# Fitting a helical minibinder to an NTF2 family protein

The chemical problem at this site is that small, nonpolar side chains sit right beside charged ones. A binder has to cover a helical patch of glycine, alanine, methionine and phenylalanine while accommodating the acids and lysines around it.

The target is a nuclear transport factor 2 (NTF2) family protein from a Gammaproteobacteria bacterium: MTTNAKAIVEAAIAALNAGDGEAFMATLADDIAWQFFGSHRFAGTFTGKQALGEGLFAVVDATMIDGLKVEVRKIIADGDCVVVEAKGDARSKAGLDYNNDYCLVFEVTNGKISHAREYLDSELVTRVFGPA

The starting binder has 84 residues and meets it through helices 2 and 4: MTREEAIEAMARAAERDDYAGAVVVFFRQFPGKDPDGEHARELYQAIADAVKEREPGKDLDAFFAETLRIGRKWDRINRRERER

Backbone model:
Amino acid sequence: MTTNAKAIVEAAIAALNAGDGEAFMATLADDIAWQFFGSHRFAGTFTGKQALGEGLFAVVDATMIDGLKVEVRKIIADGDCVVVEAKGDARSKAGLDYNNDYCLVFEVTNGKISHAREYLDSELVTRVFGPA
Amino acid sequence: MTREEAIEAMARAAERDDYAGAVVVFFRQFPGKDPDGEHARELYQAIADAVKEREPGKDLDAFFAETLRIGRKWDRINRRERER
Repeated sequence: MTTNAKAIVEAAIAALNAGDGEAFMATLADDIAWQFFGSHRFAGTFTGKQALGEGLFAVVDATMIDGLKVEVRKIIADGDCVVVEAKGDARSKAGLDYNNDYCLVFEVTNGKISHAREYLDSELVTRVFGPA
Repeated sequence: MTREEAIEAMARAAERDDYAGAVVVFFRQFPGKDPDGEHARELYQAIADAVKEREPGKDLDAFFAETLRIGRKWDRINRRERER
């Protein structure tokens, strides 16, 4: 029985919203590739859990008062591909709202998220996190 | 990045209340270092000295506490994942 990809992605989102970084990282493959598009400071690919944690999530922790939470608007699954439409709910230490609109495309391999492609409002990233 | 370059980069981040910049320097320039070890404490003292030389009276307690909290969190998470 192939593990349900939608359930795996839902568990990752629940861990994110709970602020549980260990649980979140446990949903990812060791060779996770987390890709951002655009020309903002995070654009490109974080490869592996260490790079993702240190290069992305630690920076989010440093910038935001209380991490990132998301409200899921829609989840669409087709086999091992899962698409999530979500709205962010966050506020920076500098007092800026960071309520991005996200579309994430996840690939699940062997019961773990192995690839993520993240689309968002790049201008908002730049306003809140600073330029590249 | 040399130890001296990391001290200066972290000191500049502290002067600007740039938590994100400090965290980036922390992970780039302190590989394999125990964030609670004597070496780490000596390094944070050198950073504090550099900041106070240029901005006497700057209160750095909250900045370092938060930077260390984040560093310890992700170092712990990454360590546990390697051990699984």

All structures and binding changes here are computed, with nothing measured in the lab. Each step modifies the working design, meaning the best so far. Target residues are labelled as such, and all others belong to the binder.

## The paired helices and target A58 and A62

Step 1 combines V24T, I70E and R82M. I70 rests on target A58, D61 and A62, while V24 grazes target V59 and R82 grazes target Q50. The trio is predicted to render the binder far less potent. No reliable binding pose emerges. An acid placed against two alanines and an aspartate is a plausible cause, though the three effects cannot be separated.

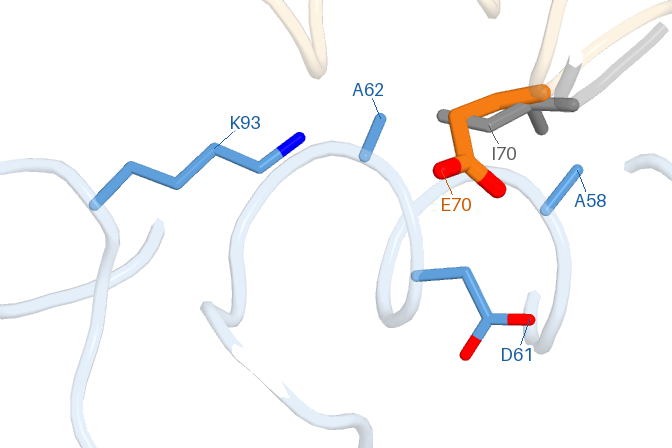
I70E beside target A58, D61 and A62, with the old side chain gray, the new one orange and target residues blue. Here and below, any dashes link polar atoms that lie close in one sampled model; the description keeps to bonds found in a majority of the models.

Step 2 tries Y19E and F27M. Y19 lies against target A62 and K93, and F27 against target E54 and A58. Carrying both, the modelled complex appears less stable than the working design. E19 forms a salt bridge with target K93, but both it and V23 lose target A62, and M27 touches only target E54. The ion pair may not repay the lost nonpolar contact.

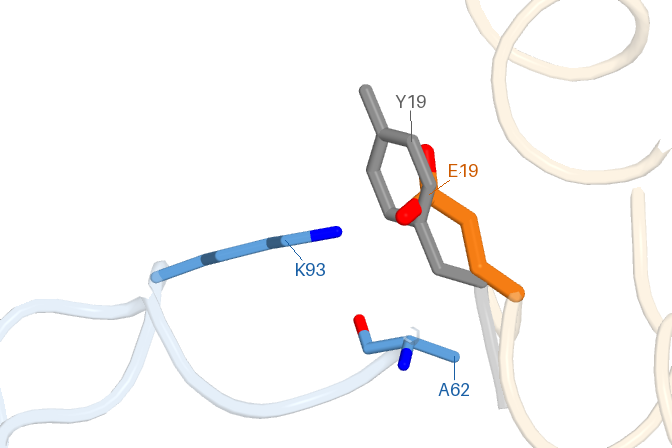
Y19E with target A62 and K93.

Step 3 pairs I70M with E81D. I70 covers target A58, D61 and A62. E81 lies on target M25 and pairs with target K49, close to the like charge of target D30. For this variant, predicted binding strength shrinks sharply. There is no dependable pose, so contacts cannot explain why such conservative substitutions cost so much.

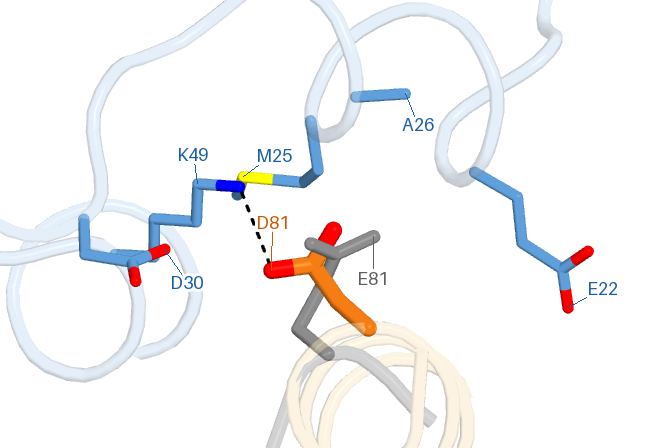
E81D near target M25, D30 and K49.

Step 4 makes V24I and E81N, replacing the light touch on target V59 and the salt bridge to target K49. Together they leave the binder about as potent as before in the prediction. I24 now sits against target V59, while N81 touches target K49 without an ion pair and leaves target M25. The bridge seems dispensable here, perhaps offset by better packing or less repulsion from target D30. Neither substitution is kept.

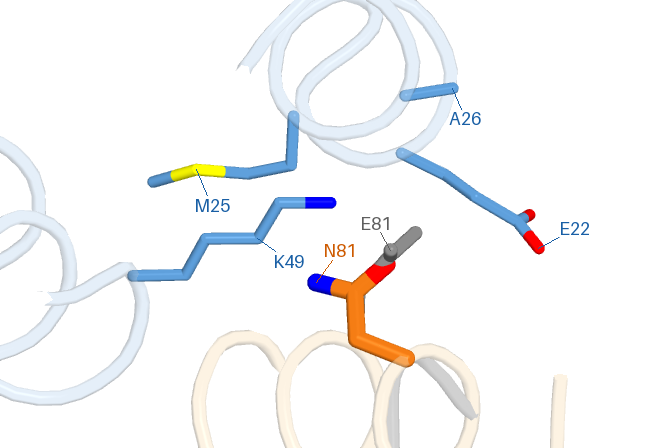
E81N near target M25 and K49.

## The polar edge at target Q50, E54 and D61

Step 5 brings Y19F, K73H and R84K. Y19 contacts target A62 and K93, K73 forms a salt bridge with target D61, and R84 has no steady partner. With these, the computed complex looks less stable. F19 preserves the ring's contacts and K84 stays free, but H73 hardly reaches target D61. That points to the lost bridge, since histidine is shorter than lysine and mostly uncharged.

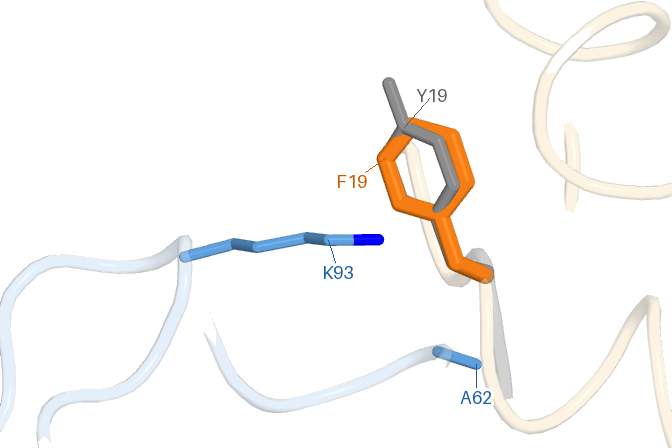
Y19F with target A62 and K93.

Step 6 tests V23A, N78Y and R84N. V23 touches target A58 and A62, N78 touches target Q50 and hydrogen-bonds to target E54, and R84 is unengaged. The variant's expected binding strength falls steeply, and the model finds no convincing pose. Alanine could leave a gap, or tyrosine could crowd the target helix. The starting sequence remains the working design.

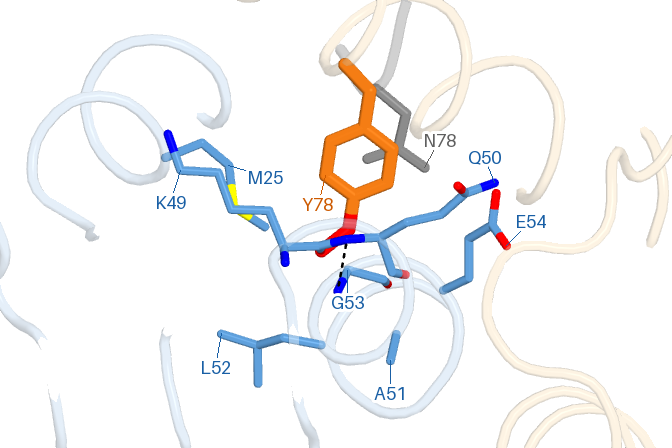
N78Y near target Q50, G53 and E54.

Step 7 introduces F27L and N78L. F27 covers target E54 and A58, and N78 contacts target Q50 and E54. The pair is predicted to make the binder more potent. L27 keeps only target E54, and L78 trades the hydrogen bond for packing on target Q50 and G53. Elsewhere, A20 meets target V59 and R82 hydrogen-bonds to target Q50, while V23 and I70 come off target A58.

Glycine leaves the target backbone exposed, so a leucine may cover it well, although neither substitution is tested alone. Both enter the working design.

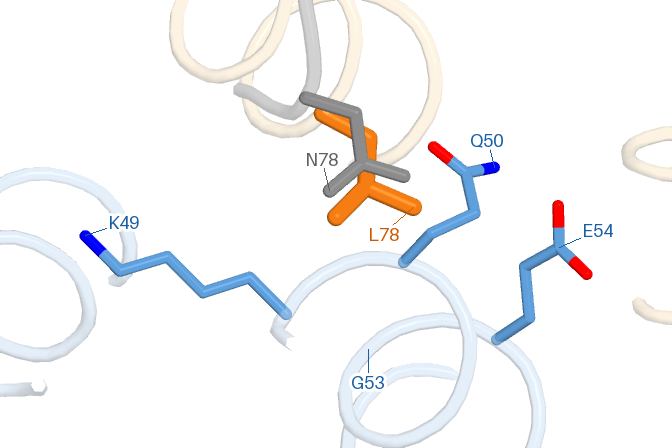
N78L with target Q50, G53 and E54.

## The flanks at target K93 and M25

Step 8 combines R28W, E66R and E81I. R28 brushes target E54, E66 pairs with target K93, and E81 contacts target M25 and K49. Carrying all three, the predicted complex appears much less stable. W28 finds no steady partner. R66 hydrogen-bonds to the backbone of target D61, A62 and M64 and still touches target K93, while I81 keeps the old packing. Both salt bridges to target lysines are gone, and a positive charge now adjoins target K93, which may outweigh the new hydrogen bonds.

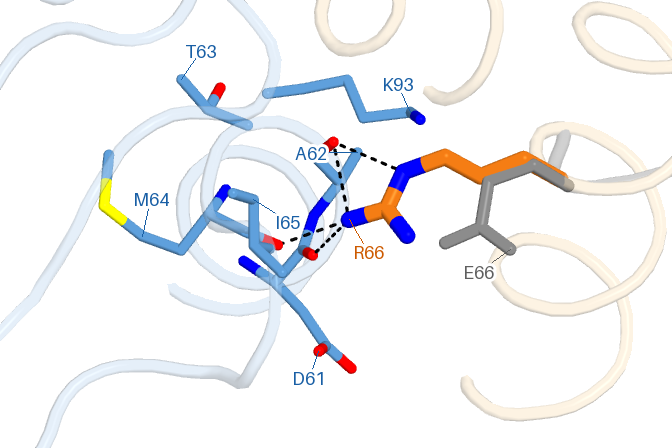
E66R near target D61, A62, M64 and K93.

Step 9 applies Y19Q, T67Y and K73F. Y19 lies on target A62 and K93, T67 has no regular contact, and K73 pairs with target D61. For this variant, computed binding strength drops greatly, with no trustworthy pose. Removing the ring at 19 and the charge at 73 echoes steps 2 and 5, though added bulk at 67 could also matter.

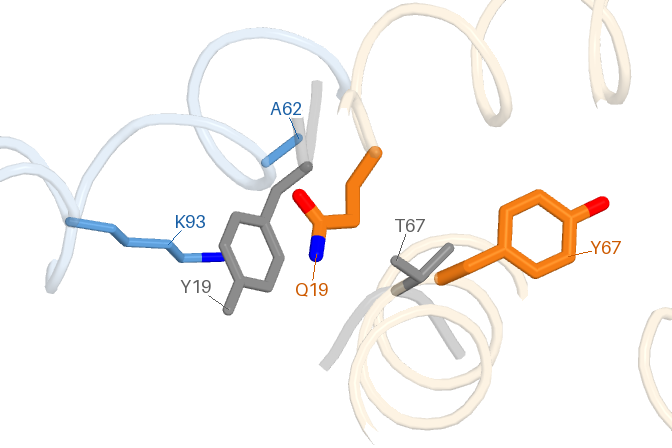
Y19Q and T67Y with target A62 and K93.

Step 10 makes A20M and I77E. A20 sits against target V59, and I77 against target G21 and M25. These are expected to render the binder far less potent, and its placement becomes uncertain. Methionine may not fit the alanine's space, and glutamate would put a charge on a nonpolar patch beside target E22.

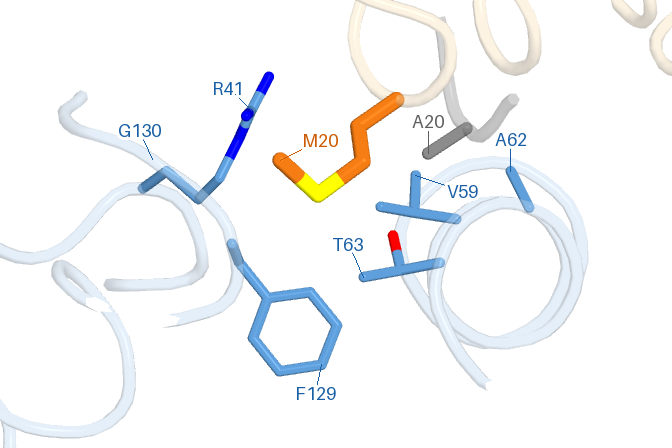
A20M near target V59, A62, T63 and F129.

## The middle of helix 4 and target G53 to D61

Step 11 pairs Y19W with L78E. Y19 touches target A62 and K93, and L78 covers target Q50 and G53. With both, the modelled complex appears far less stable. W19 holds only target A62. E78 keeps target Q50 but leaves target G53 and sits near the negative target E54. I70 regains target A58, while E81 loses target M25. Repulsion and an uncovered glycine are likely contributors.

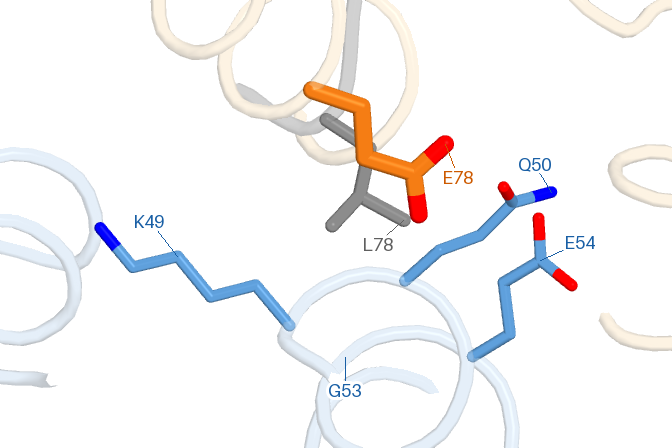
L78E with target Q50, G53 and E54.

Step 12 tries K73N, W74R and L78Q. K73 pairs with target D61 and L78 covers target Q50 and G53. W74 spreads over target M25, G53, F57 and A58 and hydrogen-bonds to target D61. Predicted binding strength shrinks drastically, and no pose is credible. The loss of a salt bridge and two hydrophobic side chains probably strips the center of the interface.

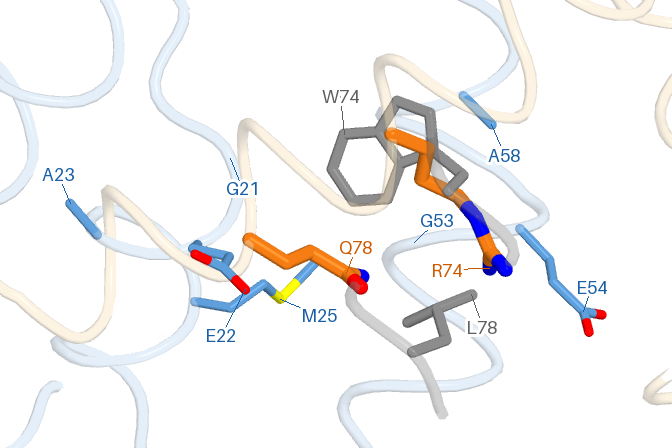
W74R and L78Q laid onto the earlier design's pose, near target M25, G53, E54 and A58.

Step 13 combines Y19W, E66G and W74Y. Y19 and E66 both engage target K93, Y19 also touches target A62, and W74 spans the central patch. The set renders the binder much less potent in the model. W19 retains the old contacts this time, but G66 makes none. Y74 packs on target F57, A58 and D61 and hydrogen-bonds to target D61 and the target F57 backbone, yet misses target M25 and G53. The smaller ring may cover too little, and glycine both removes a salt bridge and tends to loosen helices.

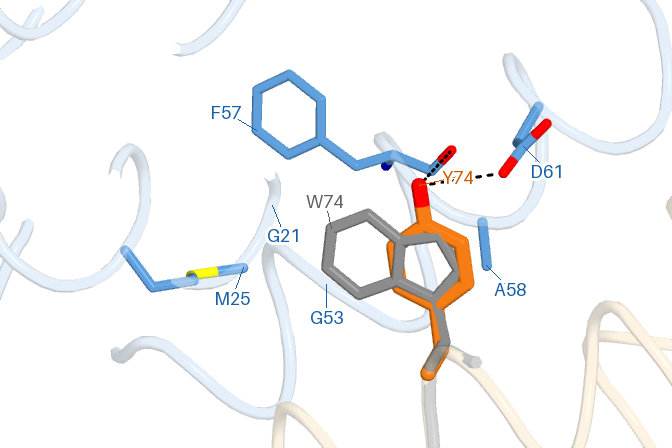
W74Y with target M25, G53, F57, A58 and D61.

Step 14 makes K73E and L78E, replacing the partner of target D61 and the cover over target Q50 and G53. Carrying both acids, the computed complex appears far less stable. E73 has no lasting contact and E78 touches only target Q50, although I70 returns to target A58. This already acidic stretch of the target probably disfavors more negative charge.

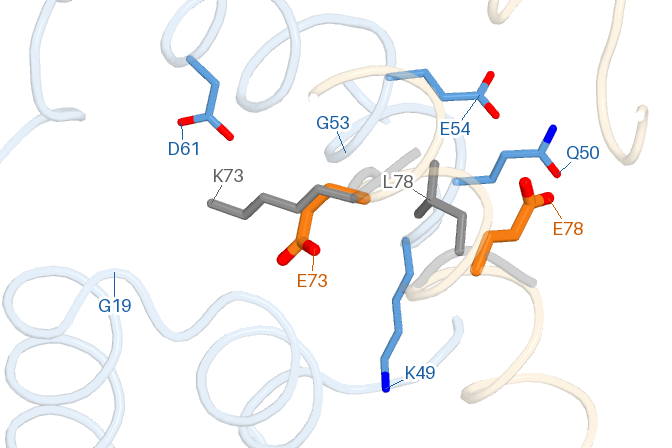
L78E and K73E near target Q50, G53, E54 and D61.

## The outer surface and the rim at target E54

Step 15 tests E4D, K33A and E42A, in helix 1, a loop and helix 3. None of the old residues steadily contacts the target. For this variant, predicted binding strength persists at about the same level. The new residues also make no steady contact, which likely explains the result. They are not kept.

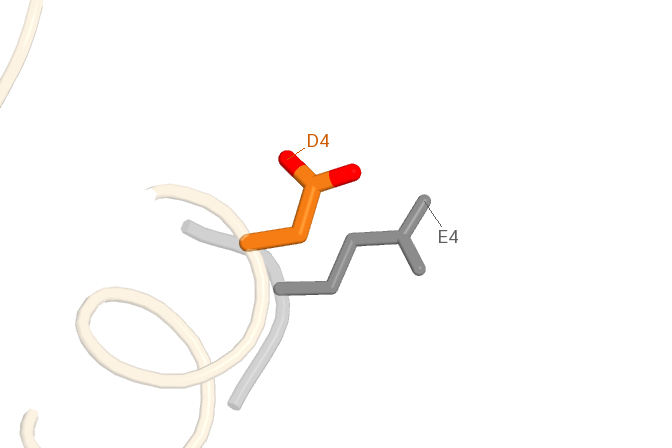
E4D, with no target residue close enough to be drawn.

Step 16 brings L27I, E55Q and D75S. L27 touches target E54, while E55 and D75 have no steady partners. The three are predicted to render the binder more potent. I27 stays on target E54, and R28 now packs against that glutamate and forms a salt bridge with it. R80 loses its packing on target E22 but still pairs with it. Q55 and S75 remain unengaged. The new bridge may help, as may shedding two acids when binding an acidic surface, but no single substitution can be credited. All three are kept.

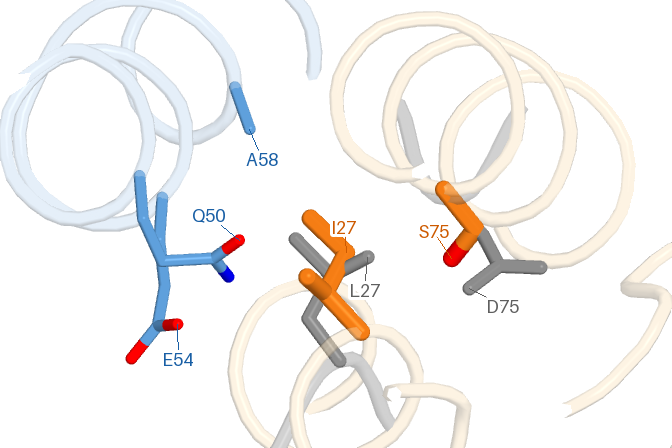
L27I and D75S near target Q50, E54 and A58.

## What this target wants from a binder

The best design overall carries F27I, E55Q, D75S and N78L. It has a confidently modelled interface and is predicted to bind far better than the start: MTREEAIEAMARAAERDDYAGAVVVFIRQFPGKDPDGEHARELYQAIADAVKERQPGKDLDAFFAETLRIGRKWSRILRRERER

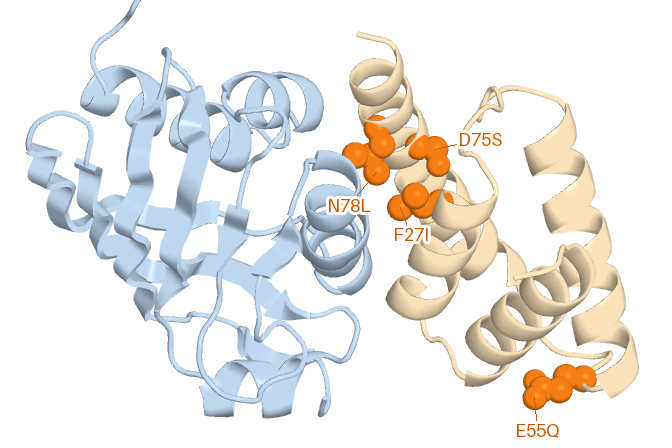
The final complex, with the target pale blue, the binder pale orange and side chains that differ from the start as orange spheres.

The predictions favor a hydrophobic strip along helix 4. W74 lies over target G21, M25, G53, F57 and A58, flanked by I70 on target D61 and A62, I77 on target G21 and M25, and L78 on target Q50 and G53. On helix 2, they favor Y19 against target A62 and K93, compact nonpolar residues at 20 and 23, and a branched aliphatic residue at 27.

Around that strip, the favored design matches charges: K73 with target D61, R28 with target E54, R80 with target E22, and E66 with target K93. E81 pairs with target K49 and R84 with target D30, but each also sits near a like charge, and position 81 tolerates asparagine alongside V24I.

The predictions argue against acids at 70, 73, 77 or 78, against replacing W74, and against giving up the charge at 66 or 73. Every step changes several residues at once, so these preferences are inferences from combinations.